Designing a nanobody against a tail assembly chaperone

The site on this tail assembly chaperone mixes charged side chains with aromatic ones across helices and loops. A binder must cover the nonpolar surface while giving any polar group it buries a partner in place of water.

Target sequence: MKITVTLSNSEPIEVETTNPDRVRWDMTAAKHNWPKFTDAPFLGLTFLAWAALRRTGGYDGTWEQFSETDCLDIEADDPEAGEVEPDPTQSGLRLD

Starting nanobody (VHH): EVQLVESGGGVVQPGGSLRLSCAASGFPFLGYYMSWVRQAPGKGPEWVSSISGAGGRTLYADSVKGRFTISRDNSKNTLYLQMNSLRPEDTALYYCARDDGFGSSPSLDYSSQGTLVTVSS

Backbone model:
């Protein structure tokens, strides 16, 4: 899944989420007792974008700085996920 | 369970080299910044270096720039620190740590026990 991230002082950045990012979401959400992705899609999308940027080296800031301040907008491009049957381990990739 | 196990410490003369390794398990290693931290006798912890999950971004403390190289092999879930041109001031307990990105920076949530590096003539 591709996500376009708008940061406070730069051009929009495009990142692609990977299975490690989704696993990291599951582990993090469980640790912090966060809602399921389907109940809090902006929390989930923002986390996946942050995790992917941290993985690729595109963003060095903390989750709190990203989610509360630096990330101004998130857009998910979901045409491939819309064409694939839902996978319970990847259900957070569906926005429709 | 998250586990970090380091190795490669020892005694070396000034100007010498050592390579530290840190084997990781229990988490998606590729997704995390990883760090090396050192603690000299009688001093607090000092951040040494960090690397992004895919390895494309590396960061170094000014005290080690040009001498130390952080790297990772994600196929082996292993973090490395190549230490060249070692000085007596580099003598410390070296440990690797995972950066989960939460809270204050550096956001280290798990660390290894450490391996001793002694630089002495």
């Amino acid at each position: 899944m591709k996500i376009t991230v708008t940061l406070s002082n730069s051009e929009p950045i495009e990142v692609e989420t990977t299975n490690p990012d989704r696993v990291r979401w599951d582990m993090t959400a469980a640790k912090h007792n966060w809602p399921k992705f389907t109940d809090a899609p902006f929390l989930g999308l923002t986390f996946l974008a942050w995790a992917a940027l941290r993985r690729t080296g595109g963003y060095d800031g903390t989750w709190e700085q990203f989610s509360e301040t630096d990330c101004l907008d998130i857009e998910a491009d979901d045409p491939e996920a819309g064409e694939v049957e839902p996978d319970p381990t990847q259900s957070g990739l569906r926005l429709d | 369970e998250v586990q970090l196990v380091e190795s490669g410490g020892g005694v070396v003369q000034p100007g010498g080299s050592l390579r530290l390794s840190c084997a990781a398990s229990g988490f998606p290693f590729l997704g995390y910044y990883m760090s090396w931290v050192r603690q000299a006798p009688g001093k607090g912890p000092e951040w040494v270096s960090s690397i992004s999950g895919a390895g494309g971004r590396t960061l170094y403390a000014d005290s080690v720039k040009g001498r130390f190289t952080i790297s990772r092999d994600n196929s082996k879930n292993t973090l490395y620190l190549q230490m060249n041109s070692l000085r007596p001031e580099d003598t410390a307990l070296y440990y690797c740590a995972r950066d989960d990105g939460f809270g204050s920076s550096p956001s280290l949530d798990y660390s290894s026990q450490g391996t001793l590096v002694t630089v002495s003539s």

The structures and all effects on binding described here come from computation, and none has been measured. Residues are numbered sequentially along each chain, with no antibody numbering scheme. Every edit is in the binder, and each mutant is made from and compared with the parent, the best design so far. The parent changes only where stated.

1. What happens when G101S gives a glycine a small polar side chain? The modelled interaction gets weaker. Ser101 keeps the backbone hydrogen bond to target Trp63, and adds packing on target Trp50 and a hydrogen bond to target Arg54. Next door, binder Phe102 gains a backbone bond to target Glu64 but loses target Phe47 and Trp50, while binder Pro28 leaves target Met27. The lost packing may outweigh the gains.

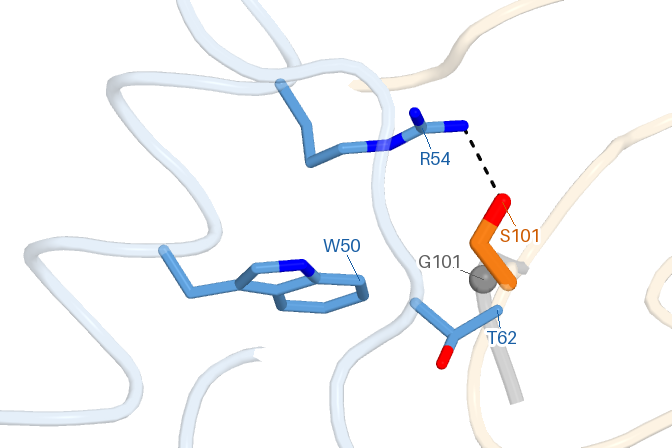
G101S, with the old residue in gray, the new one in orange and target Trp50, Arg54 and Thr62 in blue. Only one of the repeated predictions is pictured each time, with dashes for its possible hydrogen bonds; some don't hold up in repeat predictions, and the text doesn't count them.

2. How does an aromatic ring fare there, with G101F? The modelled interaction becomes far weaker, and the binder cannot be placed reliably. Gly101 lies close enough to bond with the backbone of target Trp63, so a large ring probably lacks room.

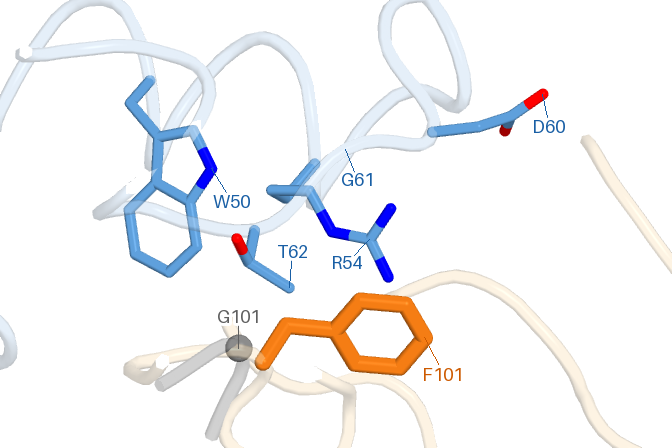
G101F with target Trp50, Arg54 and Asp60 to Thr62.

3. Does exchanging one positive residue for another, R57K, matter? The modelled strength stays about the same. Lys57 keeps arginine's salt bridge to target Asp60 but gives up its packing on target Gly57 and Asp60, which suggests that this packing contributes little.

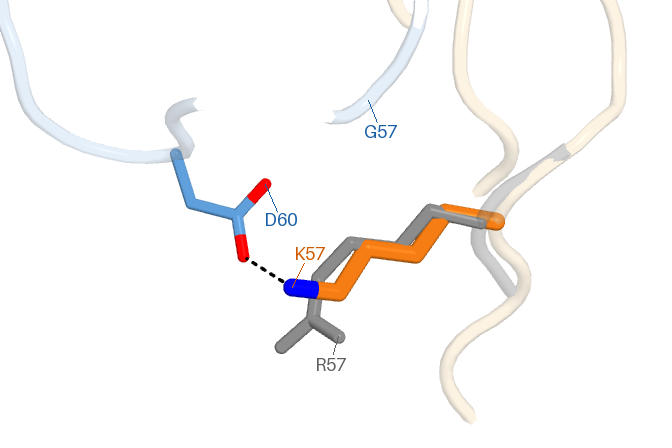
R57K beside target Gly57 and Asp60.

4. What does the added methyl group of G31A do? It makes the modelled interaction stronger, and this mutant becomes the parent. Gly31 offers only a hydrogen bond from its backbone to target Arg24. Ala31 keeps that bond and also rests against target Pro20 and Arg24, probably burying nonpolar surface without disturbing the loop.

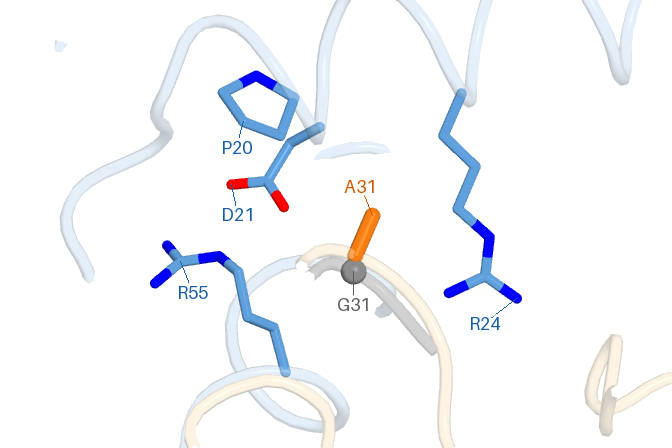
G31A among target Pro20, Asp21, Arg24 and Arg55.

5. What comes of the nonpolar edits A31V/R57L/F102V/G103F? The result is a much weaker modelled interaction, with no dependable structure for the complex. Leucine cannot form the salt bridge to target Asp60, and valine is unlikely to fill the largely aromatic target pocket that holds binder Phe102. Added bulk at binder positions 31 and 103 may also interfere, so no single edit can be blamed.

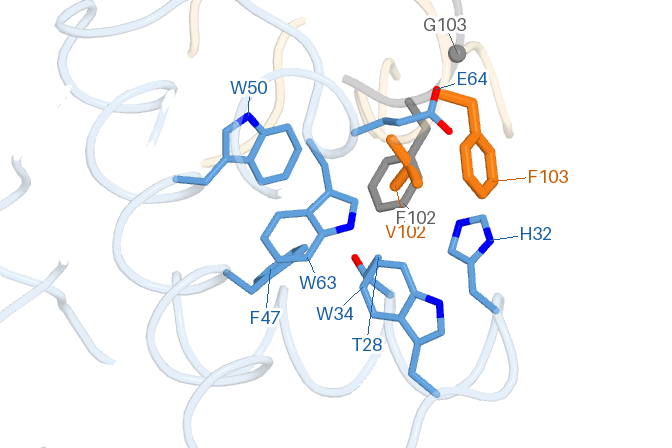
F102V/G103F with target residues including His32, Trp34, Trp63 and Glu64.

6. How does the site respond to Y33R/A54V/G101E/G103D? The modelled interaction gets far weaker, although binder Glu101 forms a salt bridge with target Arg54. Binder Arg33 only grazes that arginine, where tyrosine packed against it, and binder Val54 trades the backbone bond with target Arg55 for contact with target Asp60. Binder Arg57 loses its bridge to Asp60, and binder Asp103 touches target Glu64 without glycine's hydrogen bond. The new charge pair apparently cannot repay this disruption.

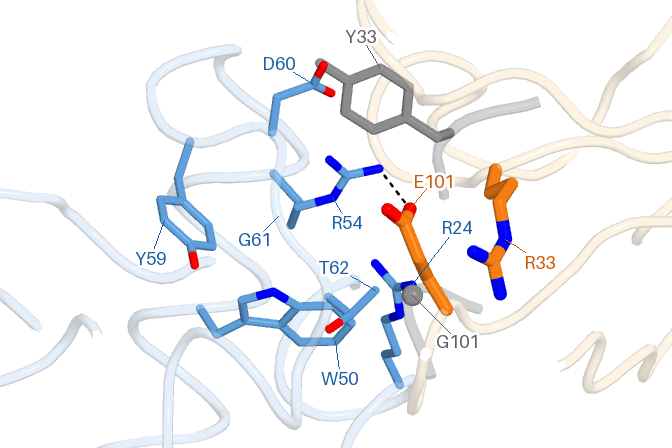
Y33R/G101E with target residues including Arg24, Trp50, Arg54 and Asp60.

7. What if F102I replaces a ring with a branched chain? This weakens the modelled interaction. Phe102 contacts target Thr28, His32, Trp34, Phe47, Trp50 and Trp63, whereas Ile102 reaches only His32, Trp34 and Trp63. Both residues are hydrophobic, so the ring's size and flat shape seem to matter.

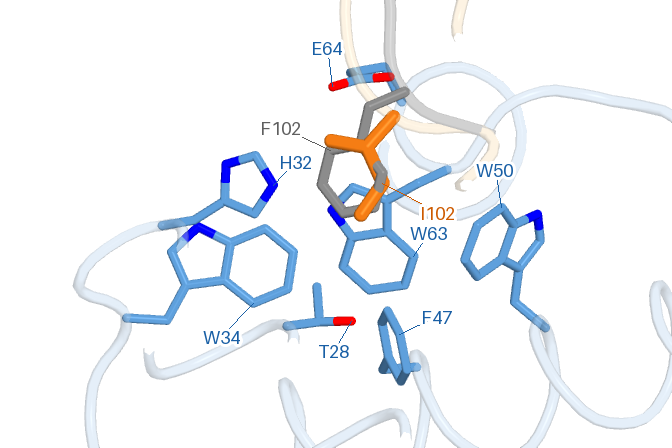
F102I amid target residues including Thr28, His32, Trp34, Phe47, Trp50 and Trp63.

8. Where does A31L/L59G/G101D/Y110W lead? It leads to a far weaker modelled interaction and an uncertain placement. In the parent, binder Leu59 and Tyr110 merely brush the target, while Ala31 and Gly101 bond to it through their backbones. Crowding at those close positions is plausible, but the edits are not separated.

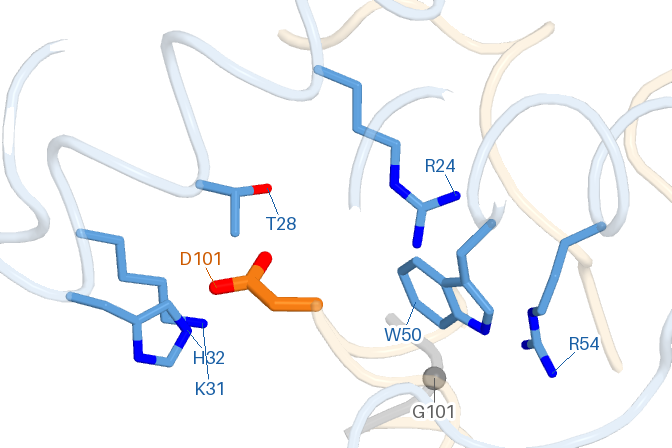
G101D laid onto the parent's pose, near target residues including Trp50 and Arg54.

9. What follows when Y33W swaps tyrosine for tryptophan? The modelled interaction gets stronger, and Trp33 joins Ala31 in the parent. Like tyrosine, it lies against target Arg54, but it hydrogen bonds to that residue's backbone instead of to target Asp60. Binder Arg57 also stops packing on Asp60. The broad indole may suit this spot because it can both cover the arginine and donate a bond to its backbone.

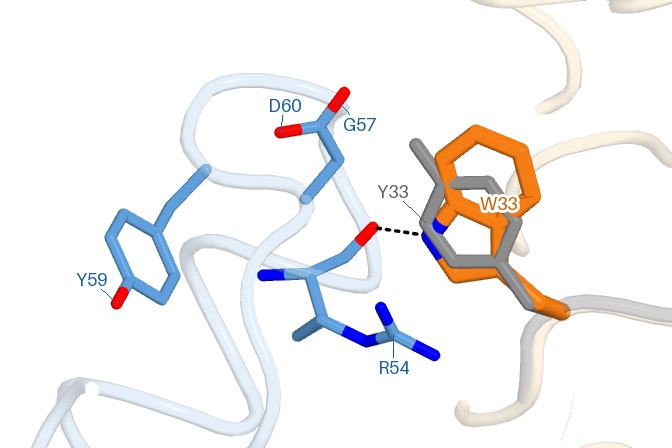
Y33W with target Arg54, Gly57, Tyr59 and Asp60.

10. How does G26P/G53M/R57A/F102E compare with the parent? Its modelled interaction is much weaker, and no trustworthy binding arrangement emerges. Glu102 would bring a charge into the aromatic pocket, Ala57 cannot bridge to target Asp60, and Met53 might upset the backbone bond with target Arg55. Any of these could contribute, as could proline at the binder's peripheral position 26.

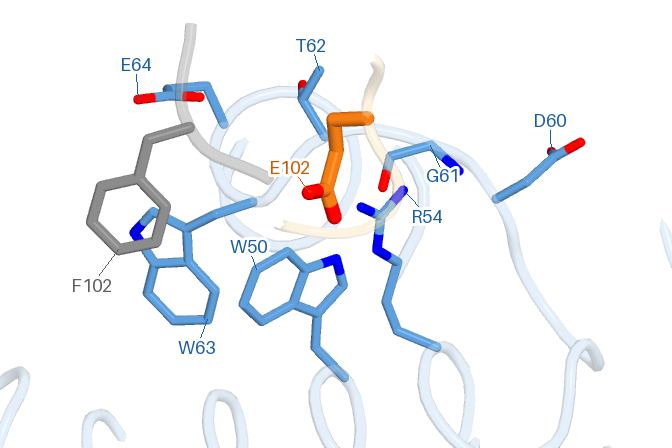
F102E laid onto the parent's pose, with target residues including Trp50, Trp63 and Glu64.

11. What is the effect of A31G/W33Y/A54S/R57N? The modelled interaction weakens sharply. Reversing the edits carried so far removes alanine's packing on target Pro20 and Arg24 and tryptophan's bond to the target backbone. Binder Asn57 offers target Asp60 a hydrogen bond in place of a salt bridge. Binder Gly53 and Asp99 also lose their links to target Arg55 and Arg54, respectively, and a bridge gained between binder Asp100 and target Lys31 seems too little to compensate.

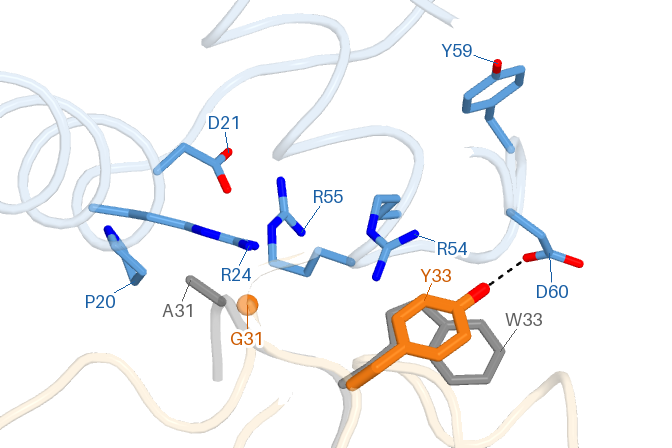
A31G/W33Y with target residues including Pro20, Arg24, Arg54 and Asp60.

12. How does G101S behave now that the parent carries Ala31 and Trp33? The modelled interaction is essentially unchanged. Serine again adds contacts with target Trp50 and Arg54. Binder Phe102 gains backbone bonds to target Trp63 and Glu64 but leaves target Thr28, and binder Asp99 loses its bridge to target Arg54. Gains and losses appear to balance, so the effect of this edit seems to depend on its background.

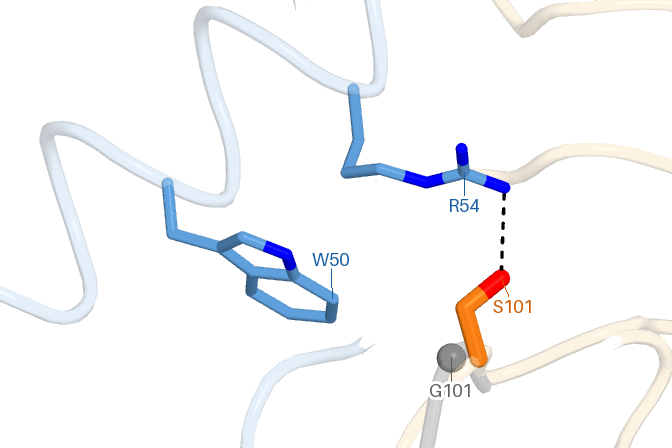
G101S beside target Trp50 and Arg54.

13. And what does F102I do in this parent? Once more the modelled interaction is weaker. Of the pocket that phenylalanine spans, isoleucine touches only target His32 and Trp63. Binder Asp100 gains a salt bridge to target Lys31, which apparently does not make up for the poorer filling.

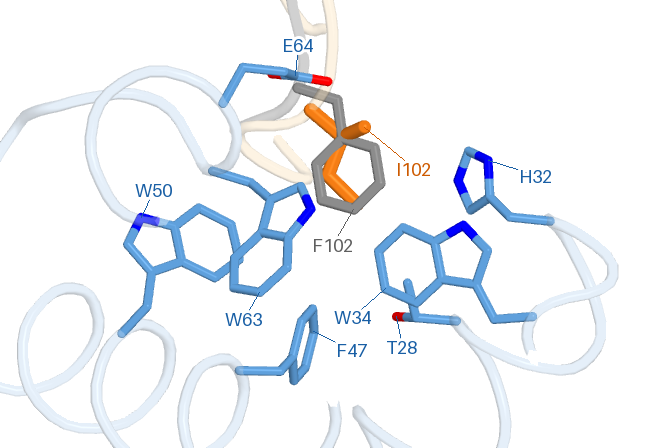
F102I with target residues including His32, Trp34, Phe47, Trp50 and Trp63.

14. What results from F27W/G53Q/D99T/F102H? The modelled interaction is far weaker, leaving the binder's position unresolved. Histidine puts a smaller, more polar ring at the pocket, Thr99 cannot form a salt bridge with target Arg54, and Gln53 adds bulk where the backbones meet. Their effects cannot be told apart from that of Trp27, at the binder's edge near target Met27.

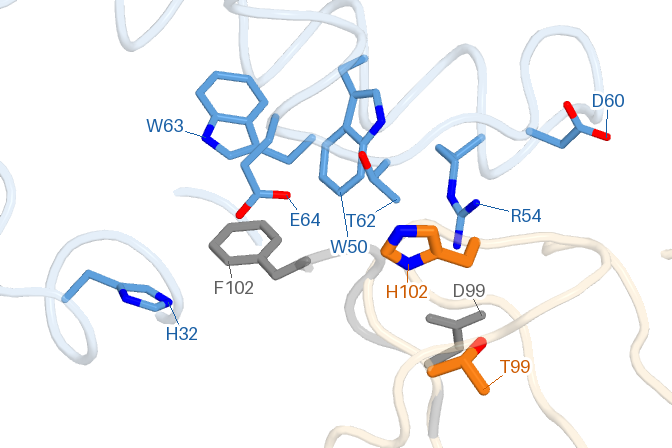
D99T/F102H laid onto the parent's pose, with target residues including His32, Trp50, Arg54 and Trp63.

15. Does the hydroxyl added by A54S make a difference? The modelled interaction holds about level. Binder Ser54 keeps the backbone pairing with target Arg55 and exchanges alanine's packing on it for another hydrogen bond to its backbone, seemingly an even trade.

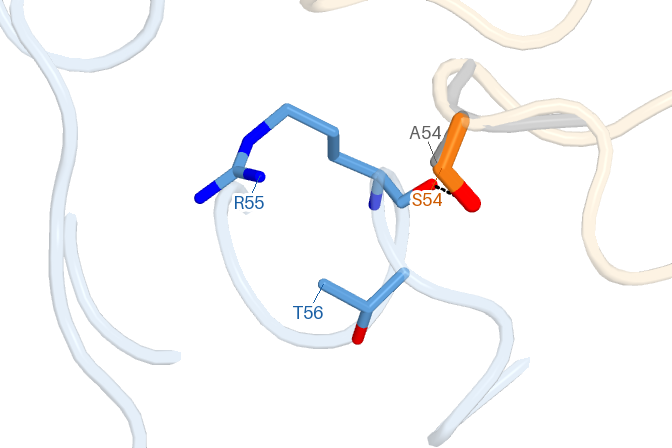
A54S next to target Arg55 and Thr56.

16. What about a branched polar residue, with G101T? A far weaker modelled interaction results. Thr101 keeps the backbone bond to target Trp63 and presses on target Trp50 and Arg54, while binder Phe102 loses target Phe47 and Trp50. The contacts resemble those of mutant 1 and do not explain the larger drop, though threonine's extra methyl group may strain a tight fit.

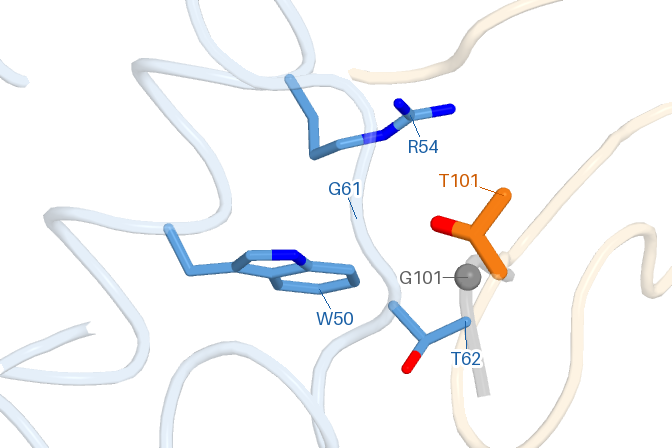
G101T with target Trp50, Arg54, Gly61 and Thr62.

17. How does A31G/W33M/F102I/L108F turn out? The modelled interaction gets much weaker. Binder Gly31 gives up packing on target Pro20 and Arg24, Met33 hardly reaches target Arg54, and Ile102 fills less of the pocket. Binder position 108 has no persistent target contact as either residue. Packing lost in several places is the likely cause.

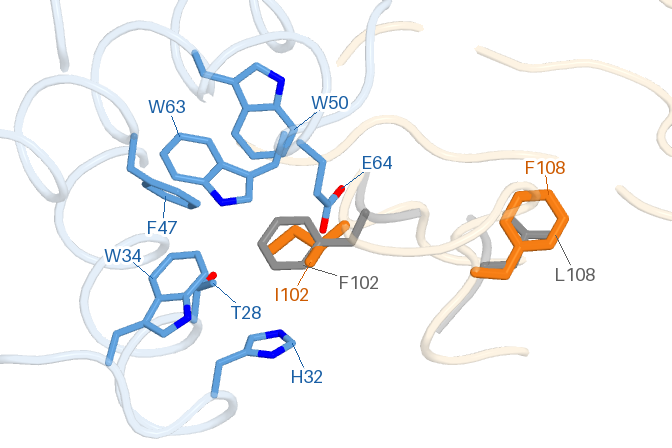
F102I/L108F with target residues including His32, Trp34, Trp50 and Trp63.

18. What happens with L30Q/A54S/G101S/L108F? The modelled interaction gets stronger, and all four edits are kept. Binder Gln30 stays on target Pro20 but loses leucine's contact with target Arg55, and Phe108 makes no lasting contact. The serines add the hydrogen bonds seen in mutants 12 and 15, and binder Phe102 again gains backbone bonds as Asp99 loses its salt bridge. Neither serine alone improves this parent, so the contacts do not explain the gain, and credit belongs to the combination.

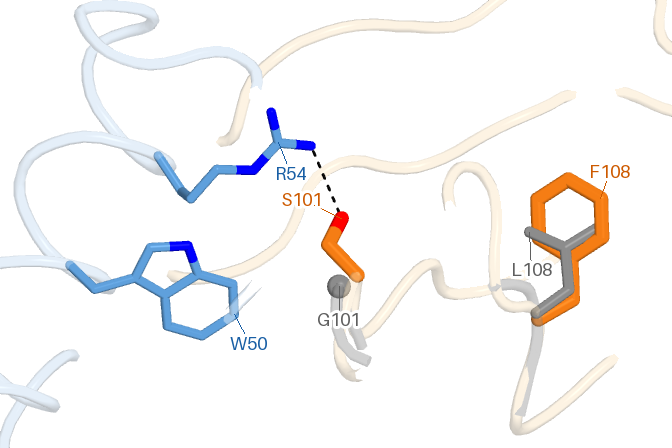
G101S/L108F with target Trp50 and Arg54.

Mutant 18 is the best design overall. It carries L30Q/G31A/Y33W/A54S/G101S/L108F relative to the start, its modelled interaction is far stronger, and its interface is predicted with confidence.

Final sequence: EVQLVESGGGVVQPGGSLRLSCAASGFPFQAYWMSWVRQAPGKGPEWVSSISGSGGRTLYADSVKGRFTISRDNSKNTLYLQMNSLRPEDTALYYCARDDSFGSSPSFDYSSQGTLVTVSS

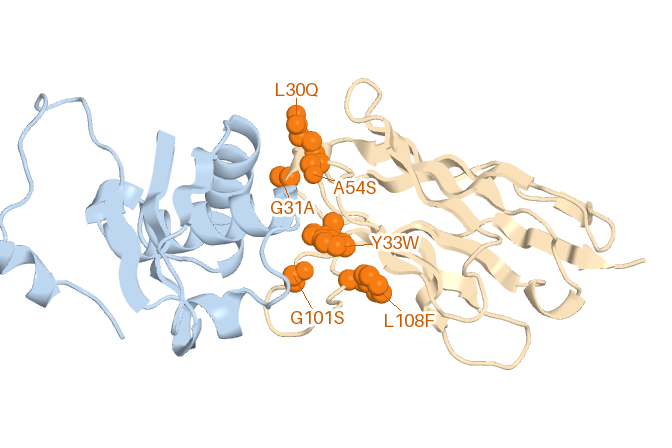
The final complex, with the target in pale blue, the binder in pale orange and side chains that differ from the start as orange spheres.

The predictions favor aromatic residues at binder positions 102 and 33: phenylalanine against target His32, Trp34 and Trp63, and tryptophan along target Arg54. They favor alanine at binder position 31, which joins binder Pro28 in covering target Pro20 and Arg24. At binder position 57, arginine or lysine supplies a positive partner for target Asp60.

Where the backbones meet, the predictions favor small binder residues: glycine at 53 and alanine or serine at 54 against target Arg55, and glycine or, in a suitable background, serine at 101 against target Trp63. They disfavor threonine or phenylalanine at 101 and isoleucine at 102. Acidic residues at 101 to 103, bulk at 31 or 53, and a neutral residue at 57 also look best avoided, though these appear only alongside other edits.